User: The target is a YjbQ family protein: MTTTMPITLELQTQSAKEVVDITARVEALIGGASGGSCHLFLRQTTAGLMVVTNETGVPEDIMDILQTLTPPIAFRHDSRAHVAAHFLSALVGPSVHVPVRDGKLALGEFQRIVLMEFEGPRRREVEMRLLADA

The starting nanobody, numbered sequentially along its chain, is: QVQLQESGGGLVQPGGSLRLSCAASGFTFSDYFMYWVRQAPGEGREWVSVILPDGDEKYYADSVKGRFTIARDNVKNTLYLLMDSLKSDDTAVYYCAAKYPDPYYPPKRLHWGQGTQVTVSS

The predicted pose of the binder on its target:
Amino acid sequence: MTTTMPITLELQTQSAKEVVDITARVEALIGGASGGSCHLFLRQTTAGLMVVTNETGVPEDIMDILQTLTPPIAFRHDSRAHVAAHFLSALVGPSVHVPVRDGKLALGEFQRIVLMEFEGPRRREVEMRLLADA
Amino acid sequence: QVQLQESGGGLVQPGGSLRLSCAASGFTFSDYFMYWVRQAPGEGREWVSVILPDGDEKYYADSVKGRFTIARDNVKNTLYLLMDSLKSDDTAVYYCAAKYPDPYYPPKRLHWGQGTQVTVSS
């Protein structure tokens, strides 16, 4: 049993800045797939996808560190916060690719797939494709 | 000892409806991903639907979207599939399956029920 069709994960973020662990959702959708590659693509430009550690507090520390990367320079756009969200989205990127082995995501012990919300609360759409080996 | 027992299958005419049930025991039902999977004669197994532990997140194969509804009752340890607008292409053995959602630890496989036959014919 494998899922090879694209599936859209719809997520509702709850805060202006937020780290949302989506690993369980992705794991549910690979089911019992024996092998292949899981591809995730976020369809919005004010959030990003990352693989980060699950150590308590560290994902939130990473969010805080990311927020320090928007220097106080003059922007052409009226809203500095909006441009900063677009910058962080571009920097982090919209996609992750994770191998699938033996019915699970082949993540390391501490790895989680997270959506990084930079301009919430908002509905976010993550496209998932499972490219099975056979 | 994970145990899954499907029921509610039968013969139905095109356009009809059925409700499948899957009684679960031998594990903490509310912690598991629950699946419906079907197998038509001469075909491989086809994923139909998944529902996550809290029951709020549900996903469907395109072939059944809008016609089938997955639900779970974590008090009664029962998984459901409500099937409406049935078509001849829905004829299959329907299996309940369960998976523990922990991507860190040793490989996990699906635990399967015995299946219940659904036949859609005029």

Reply: Every structure and binding effect discussed here is a computational prediction, not a measurement.

User: True or false: K99S in the nanobody strengthens binding to the target.

Reply: False; predicted binding gets weaker. The binder's K99, in CDR3, forms a salt bridge with target E27, lies against E27 and G31, and hydrogen-bonds to the target backbone at G31 and G103. The serine design has no reliable pose, plausibly because serine lacks both lysine's charge and its reach.

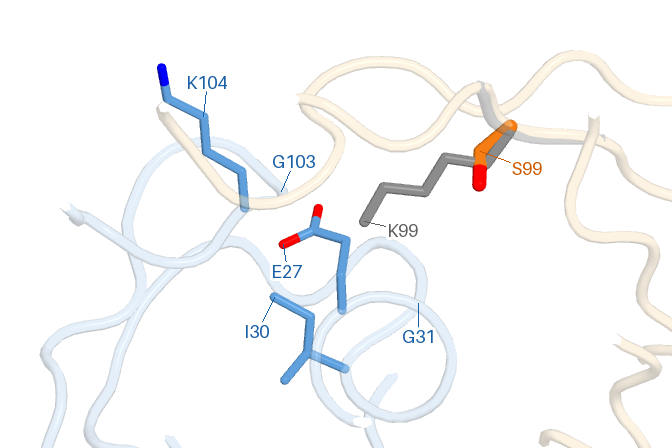
K99S is overlaid on the earlier design's pose, with the old side chain gray, the new one orange, and target residues including E27, G31 and G103 blue. In every panel, a dashed line is a polar contact in that particular model; a bond that most other predictions lack is treated as absent in the text.

User: Rate E57R: helps, hurts, or neutral?

Reply: It hurts, according to the prediction. E57 in CDR2 rests against target R25 and forms a salt bridge with it. With arginine there, the binder cannot be placed with confidence. A likely cause is that an attractive pair becomes two neighboring positive charges.

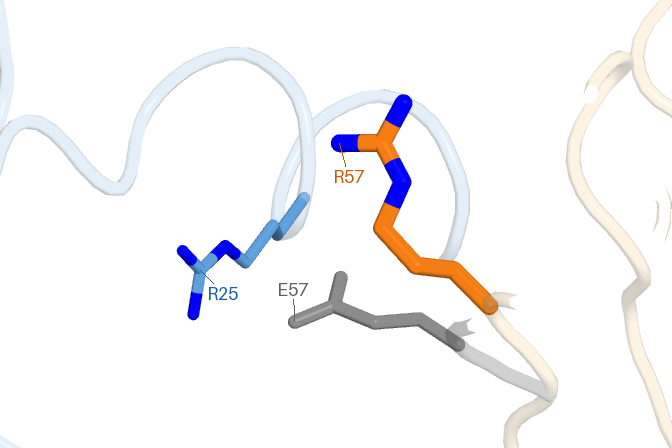
E57R is shown beside target R25.

User: Rate Y105G as a modification to the binder.

Reply: Beneficial in the prediction, so this design becomes the baseline. Y105 in CDR3 hydrogen-bonds to target K104 through its backbone, and glycine keeps that bond. The binder's D102 also gains a backbone hydrogen bond to K104. The ring appears dispensable, and glycine's flexibility may help the loop settle against the target.

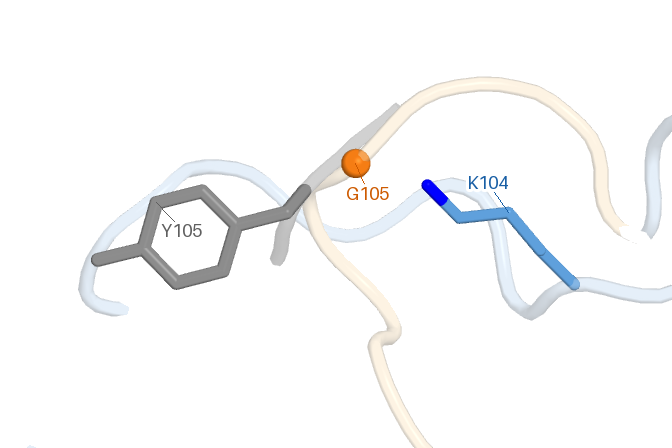
Y105G is shown beside target K104.

User: Can I make K99T without worrying about losing binding?

Reply: No, binding is expected to drop sharply. In this baseline, K99 touches target G31 and hydrogen-bonds to the target backbone at E27, G31 and G103. The threonine design yields no dependable pose. Its short, branched side chain probably cannot reach the carbonyls that lysine's amino group links together.

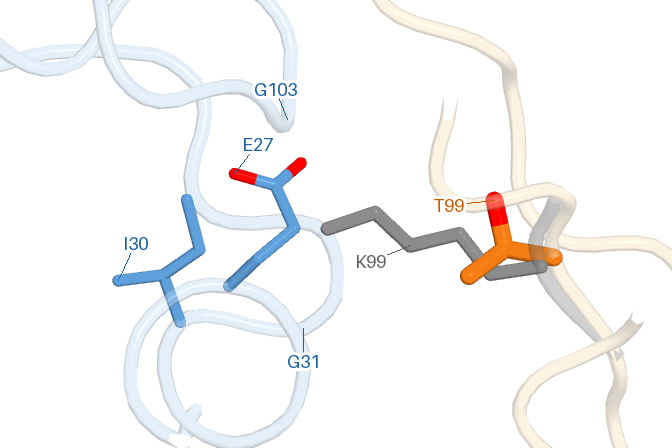
K99T is overlaid on the earlier design's pose, near target E27, I30, G31 and G103.

User: Where does K99N land relative to the baseline?

Reply: Far below it in predicted binding, with no trustworthy pose. Asparagine can donate hydrogen bonds, but it is shorter than lysine and neutral. Together with serine and threonine, it suggests that polarity alone cannot replace a long, positively charged side chain at this site.

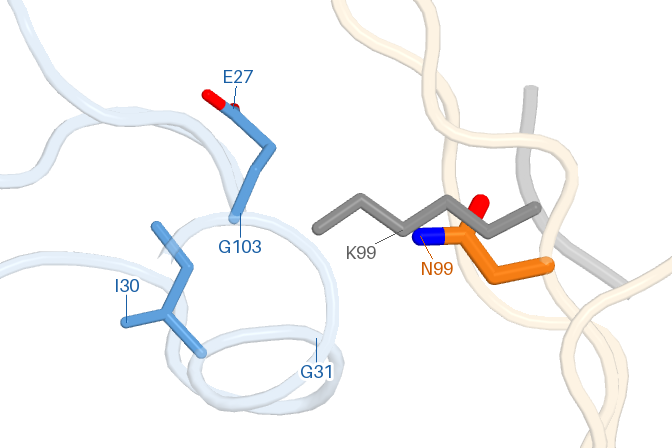
K99N is shown with target E27, I30, G31 and G103.

User: Indicate whether Y35N raises, lowers, or preserves binding.

Reply: It greatly lowers predicted binding. Y35 in CDR1 sits against target A28 and G31, at the end of a helix, and hydrogen-bonds to the backbone of A28. The new design's placement is uncertain, but asparagine is probably too small to supply the ring's packing or reach the same backbone.

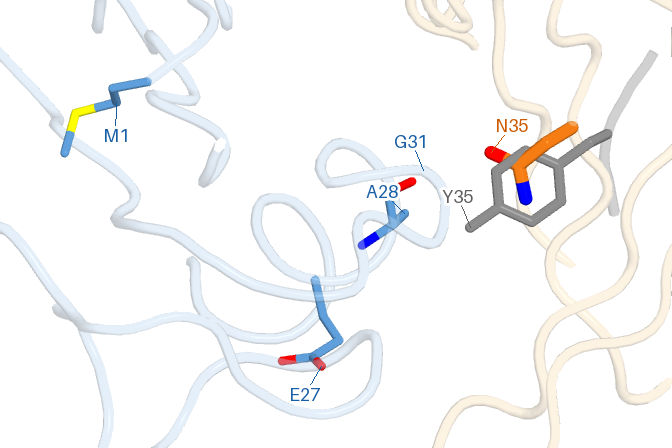
Y35N is shown with target M1, E27, A28 and G31.

User: True or false: Y35R strengthens binding.

Reply: False; modelled binding gets much weaker, and no clear pose emerges. Arginine has length and hydrogen-bond donors, but its flexible, charged side chain seems a poor substitute for an aromatic ring lying against the target's small A28 and G31.

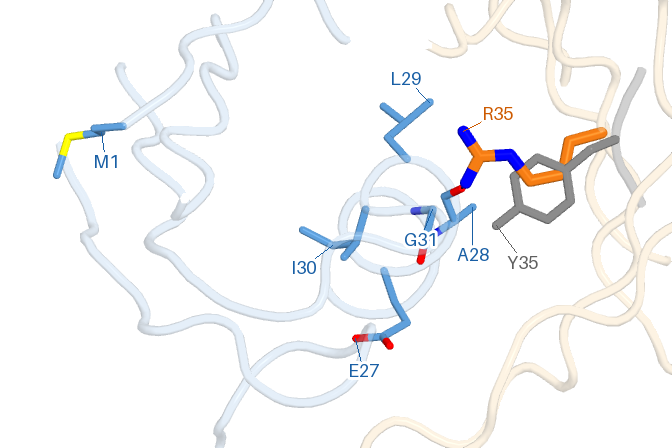
Y35R is shown with target M1 and the stretch from E27 to G31.

User: Does Y35W help, hurt, or make no difference?

Reply: It hurts predicted binding badly, leaving no reliable arrangement to inspect. Aromatic character alone is apparently insufficient. Tryptophan is bulkier than tyrosine and carries its hydrogen-bond donor elsewhere, so it may be unable to fit while bonding to the backbone of target A28.

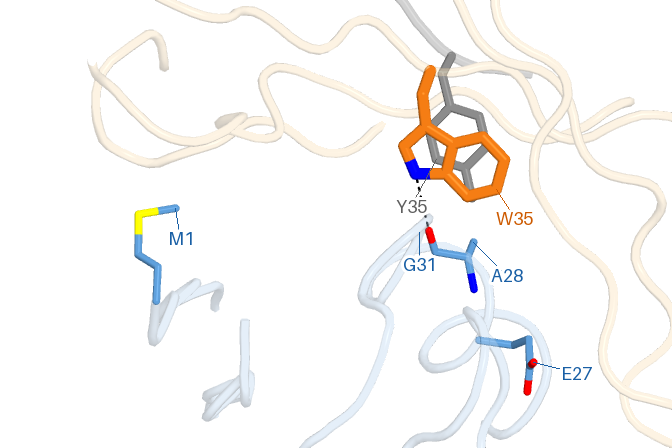
Y35W is shown with target M1, E27, A28 and G31.

User: How would you rate Y35E as a modification?

Reply: Very harmful, by the prediction, and again the pose is unresolved. Charged glutamate has no ring and cannot donate a hydrogen bond to the carbonyl of target A28. The substitutions at this position together suggest that tyrosine's shape and hydroxyl work as a unit.

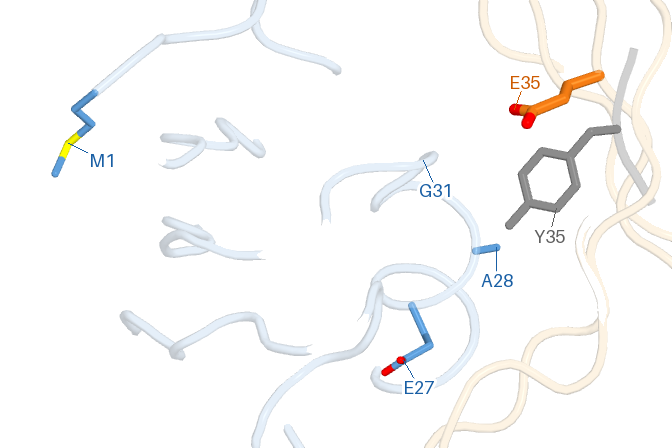
Y35E is shown with target M1, E27, A28 and G31.

User: Can I order P103I without worrying about losing binding?

Reply: Yes, binding is predicted to improve, and P103I joins Y105G in the baseline. P103 in CDR3 makes a backbone hydrogen bond to target K104, whereas isoleucine nestles against T23 and E27 on the target helix. Elsewhere, the binder's L110 loses contact with target G32. Covering the nonpolar portions of T23 and E27 plausibly outweighs what is lost.

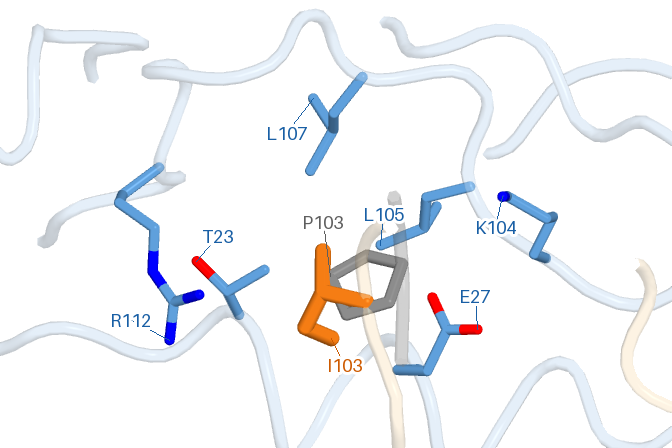
P103I is shown with target residues including T23, E27 and K104.

User: Where does L110I land relative to that baseline?

Reply: Above it in computed binding, so it is carried forward too. Leucine and isoleucine at this CDR3 position both touch target M1, but the binder's P107 now also meets target K104. Branching closer to the backbone may adjust the loop while preserving the hydrophobic contact.

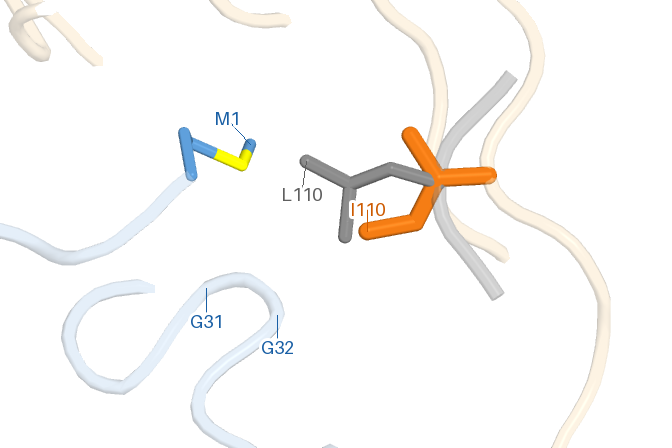
L110I is shown with target M1, G31 and G32.

User: Does P101A raise, lower, or preserve binding?

Reply: It raises predicted binding and enters the baseline. Neither proline nor alanine at this CDR3 position makes a persistent contact with the target, so the contacts do not explain the gain. Relaxing proline's constraint on the backbone is one possibility.

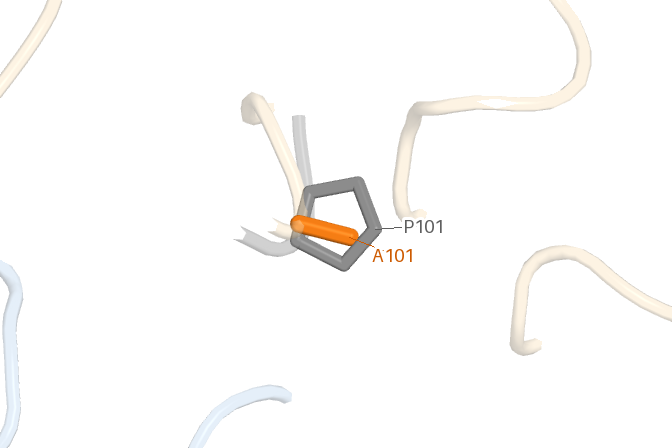
P101A is shown with no target residue near enough to draw.

User: True or false: Y104M strengthens binding.

Reply: False; predicted binding is essentially unchanged, and the baseline keeps tyrosine. Y104 in CDR3 lies along target G108, E109 and F110, and hydrogen-bonds to R112 and the backbone of Q111. Methionine contacts target E109 and R112 without those bonds. The binder's I103 gains contact with target A24, while its Y59 loses both packing and a hydrogen bond with target R25, and its K99 stops packing against target E27. The new packing may offset these losses.

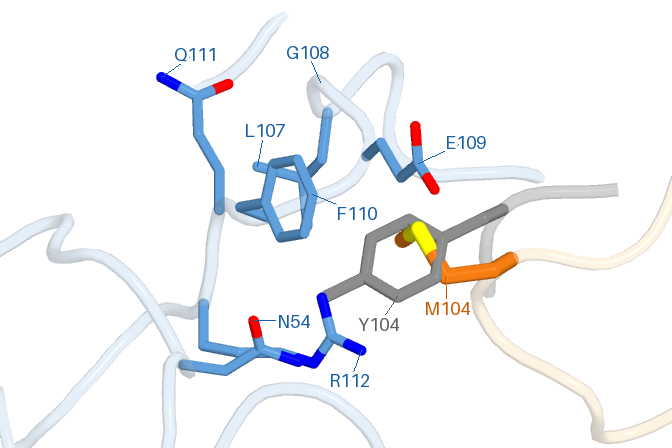
Y104M is shown with target N54 and the stretch from L107 to R112.

User: Rate Y104F: helps, hurts, or neutral?

Reply: It hurts in the prediction. Phenylalanine touches target G108, E109 and R112, but gives up the F110 contact and the hydrogen bonds to Q111 and R112. The binder's Y59 also loses its hydrogen bond to target R25. Methionine lacks these interactions too and holds level, so the missing hydroxyl cannot be the whole explanation. Perhaps a flexible chain can compensate where a rigid ring cannot.

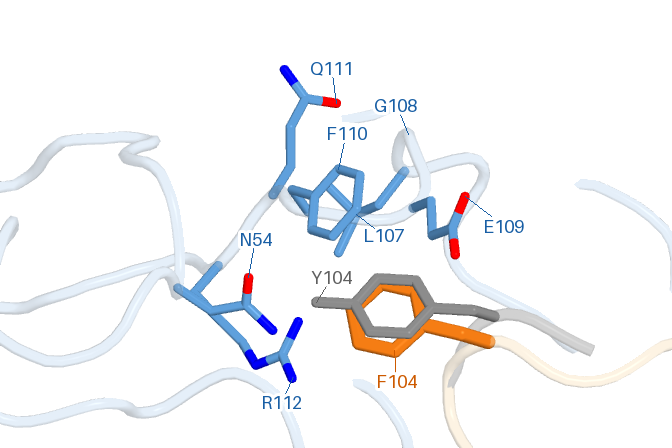
Y104F is shown with target N54 and the stretch from L107 to R112.

User: Rate I103Q as a modification to the binder.

Reply: It is predicted to be very harmful. Glutamine keeps the contact with target E27 and the backbone hydrogen bond to K104, but no longer touches T23. The binder also loses K99's packing against target E27, D102's backbone bond to target K104, and Y104's contact with target G108.

New contacts from binder W47 to target M1 and binder I110 to target G32, plus a hydrogen bond from Y104 to target N54, do not make up the difference. A polar amide seems less suited to this spot than nonpolar isoleucine.

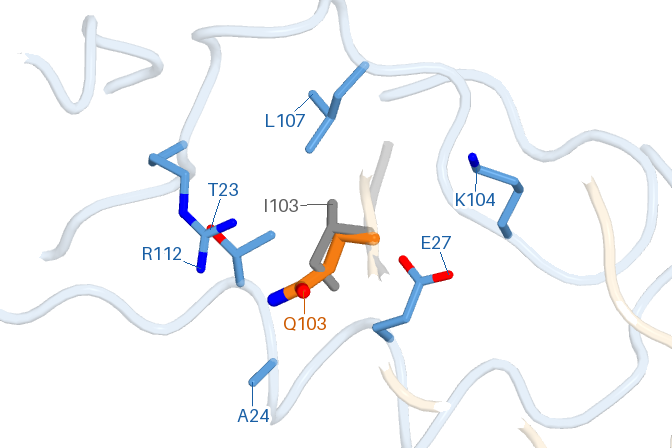
I103Q is shown with target residues including T23, A24, E27 and K104.

User: Which design comes out best overall?

Reply: P101A/P103I/Y105G/L110I, with all its substitutions in CDR3, ranks far above the start in predicted binding and has a confidently modelled interface. Its sequence is: QVQLQESGGGLVQPGGSLRLSCAASGFTFSDYFMYWVRQAPGEGREWVSVILPDGDEKYYADSVKGRFTIARDNVKNTLYLLMDSLKSDDTAVYYCAAKYADIYGPPKRIHWGQGTQVTVSS

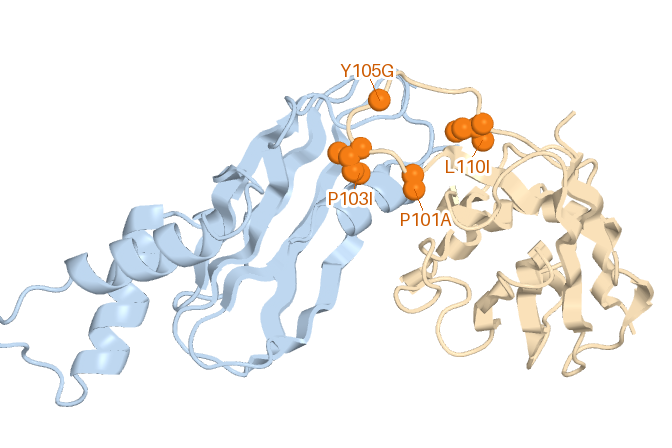
The final complex is shown with the target pale blue, the binder pale orange, and side chains that differ from the start as orange spheres.

User: What does this target want from a binder?

Reply: The predictions favor aromatic and hydrophobic side chains around the target helix from T23 to I30. The binder's F33, Y35, V50 and L52 surround target A28, while its W47 and Y59 cover target L29 and nearby strand residues. Binder V37, I110 and W112 gather around target M1.

Among the polar anchors, the predictions favor tyrosine at binder position 35 to bond with the helix backbone, glutamate at 57 opposite target R25, and lysine at 99 to reach target E27 and the nearby backbone carbonyls.

Elsewhere in CDR3, they favor alanine at 101, isoleucine at 103 and 110, and glycine at 105, with the loop's backbone hydrogen-bonding to target K104. Position 104 accepts tyrosine or methionine. They argue against short neutral residues at 99, replacing the tyrosine at 35, arginine at 57, glutamine at 103 and phenylalanine at 104.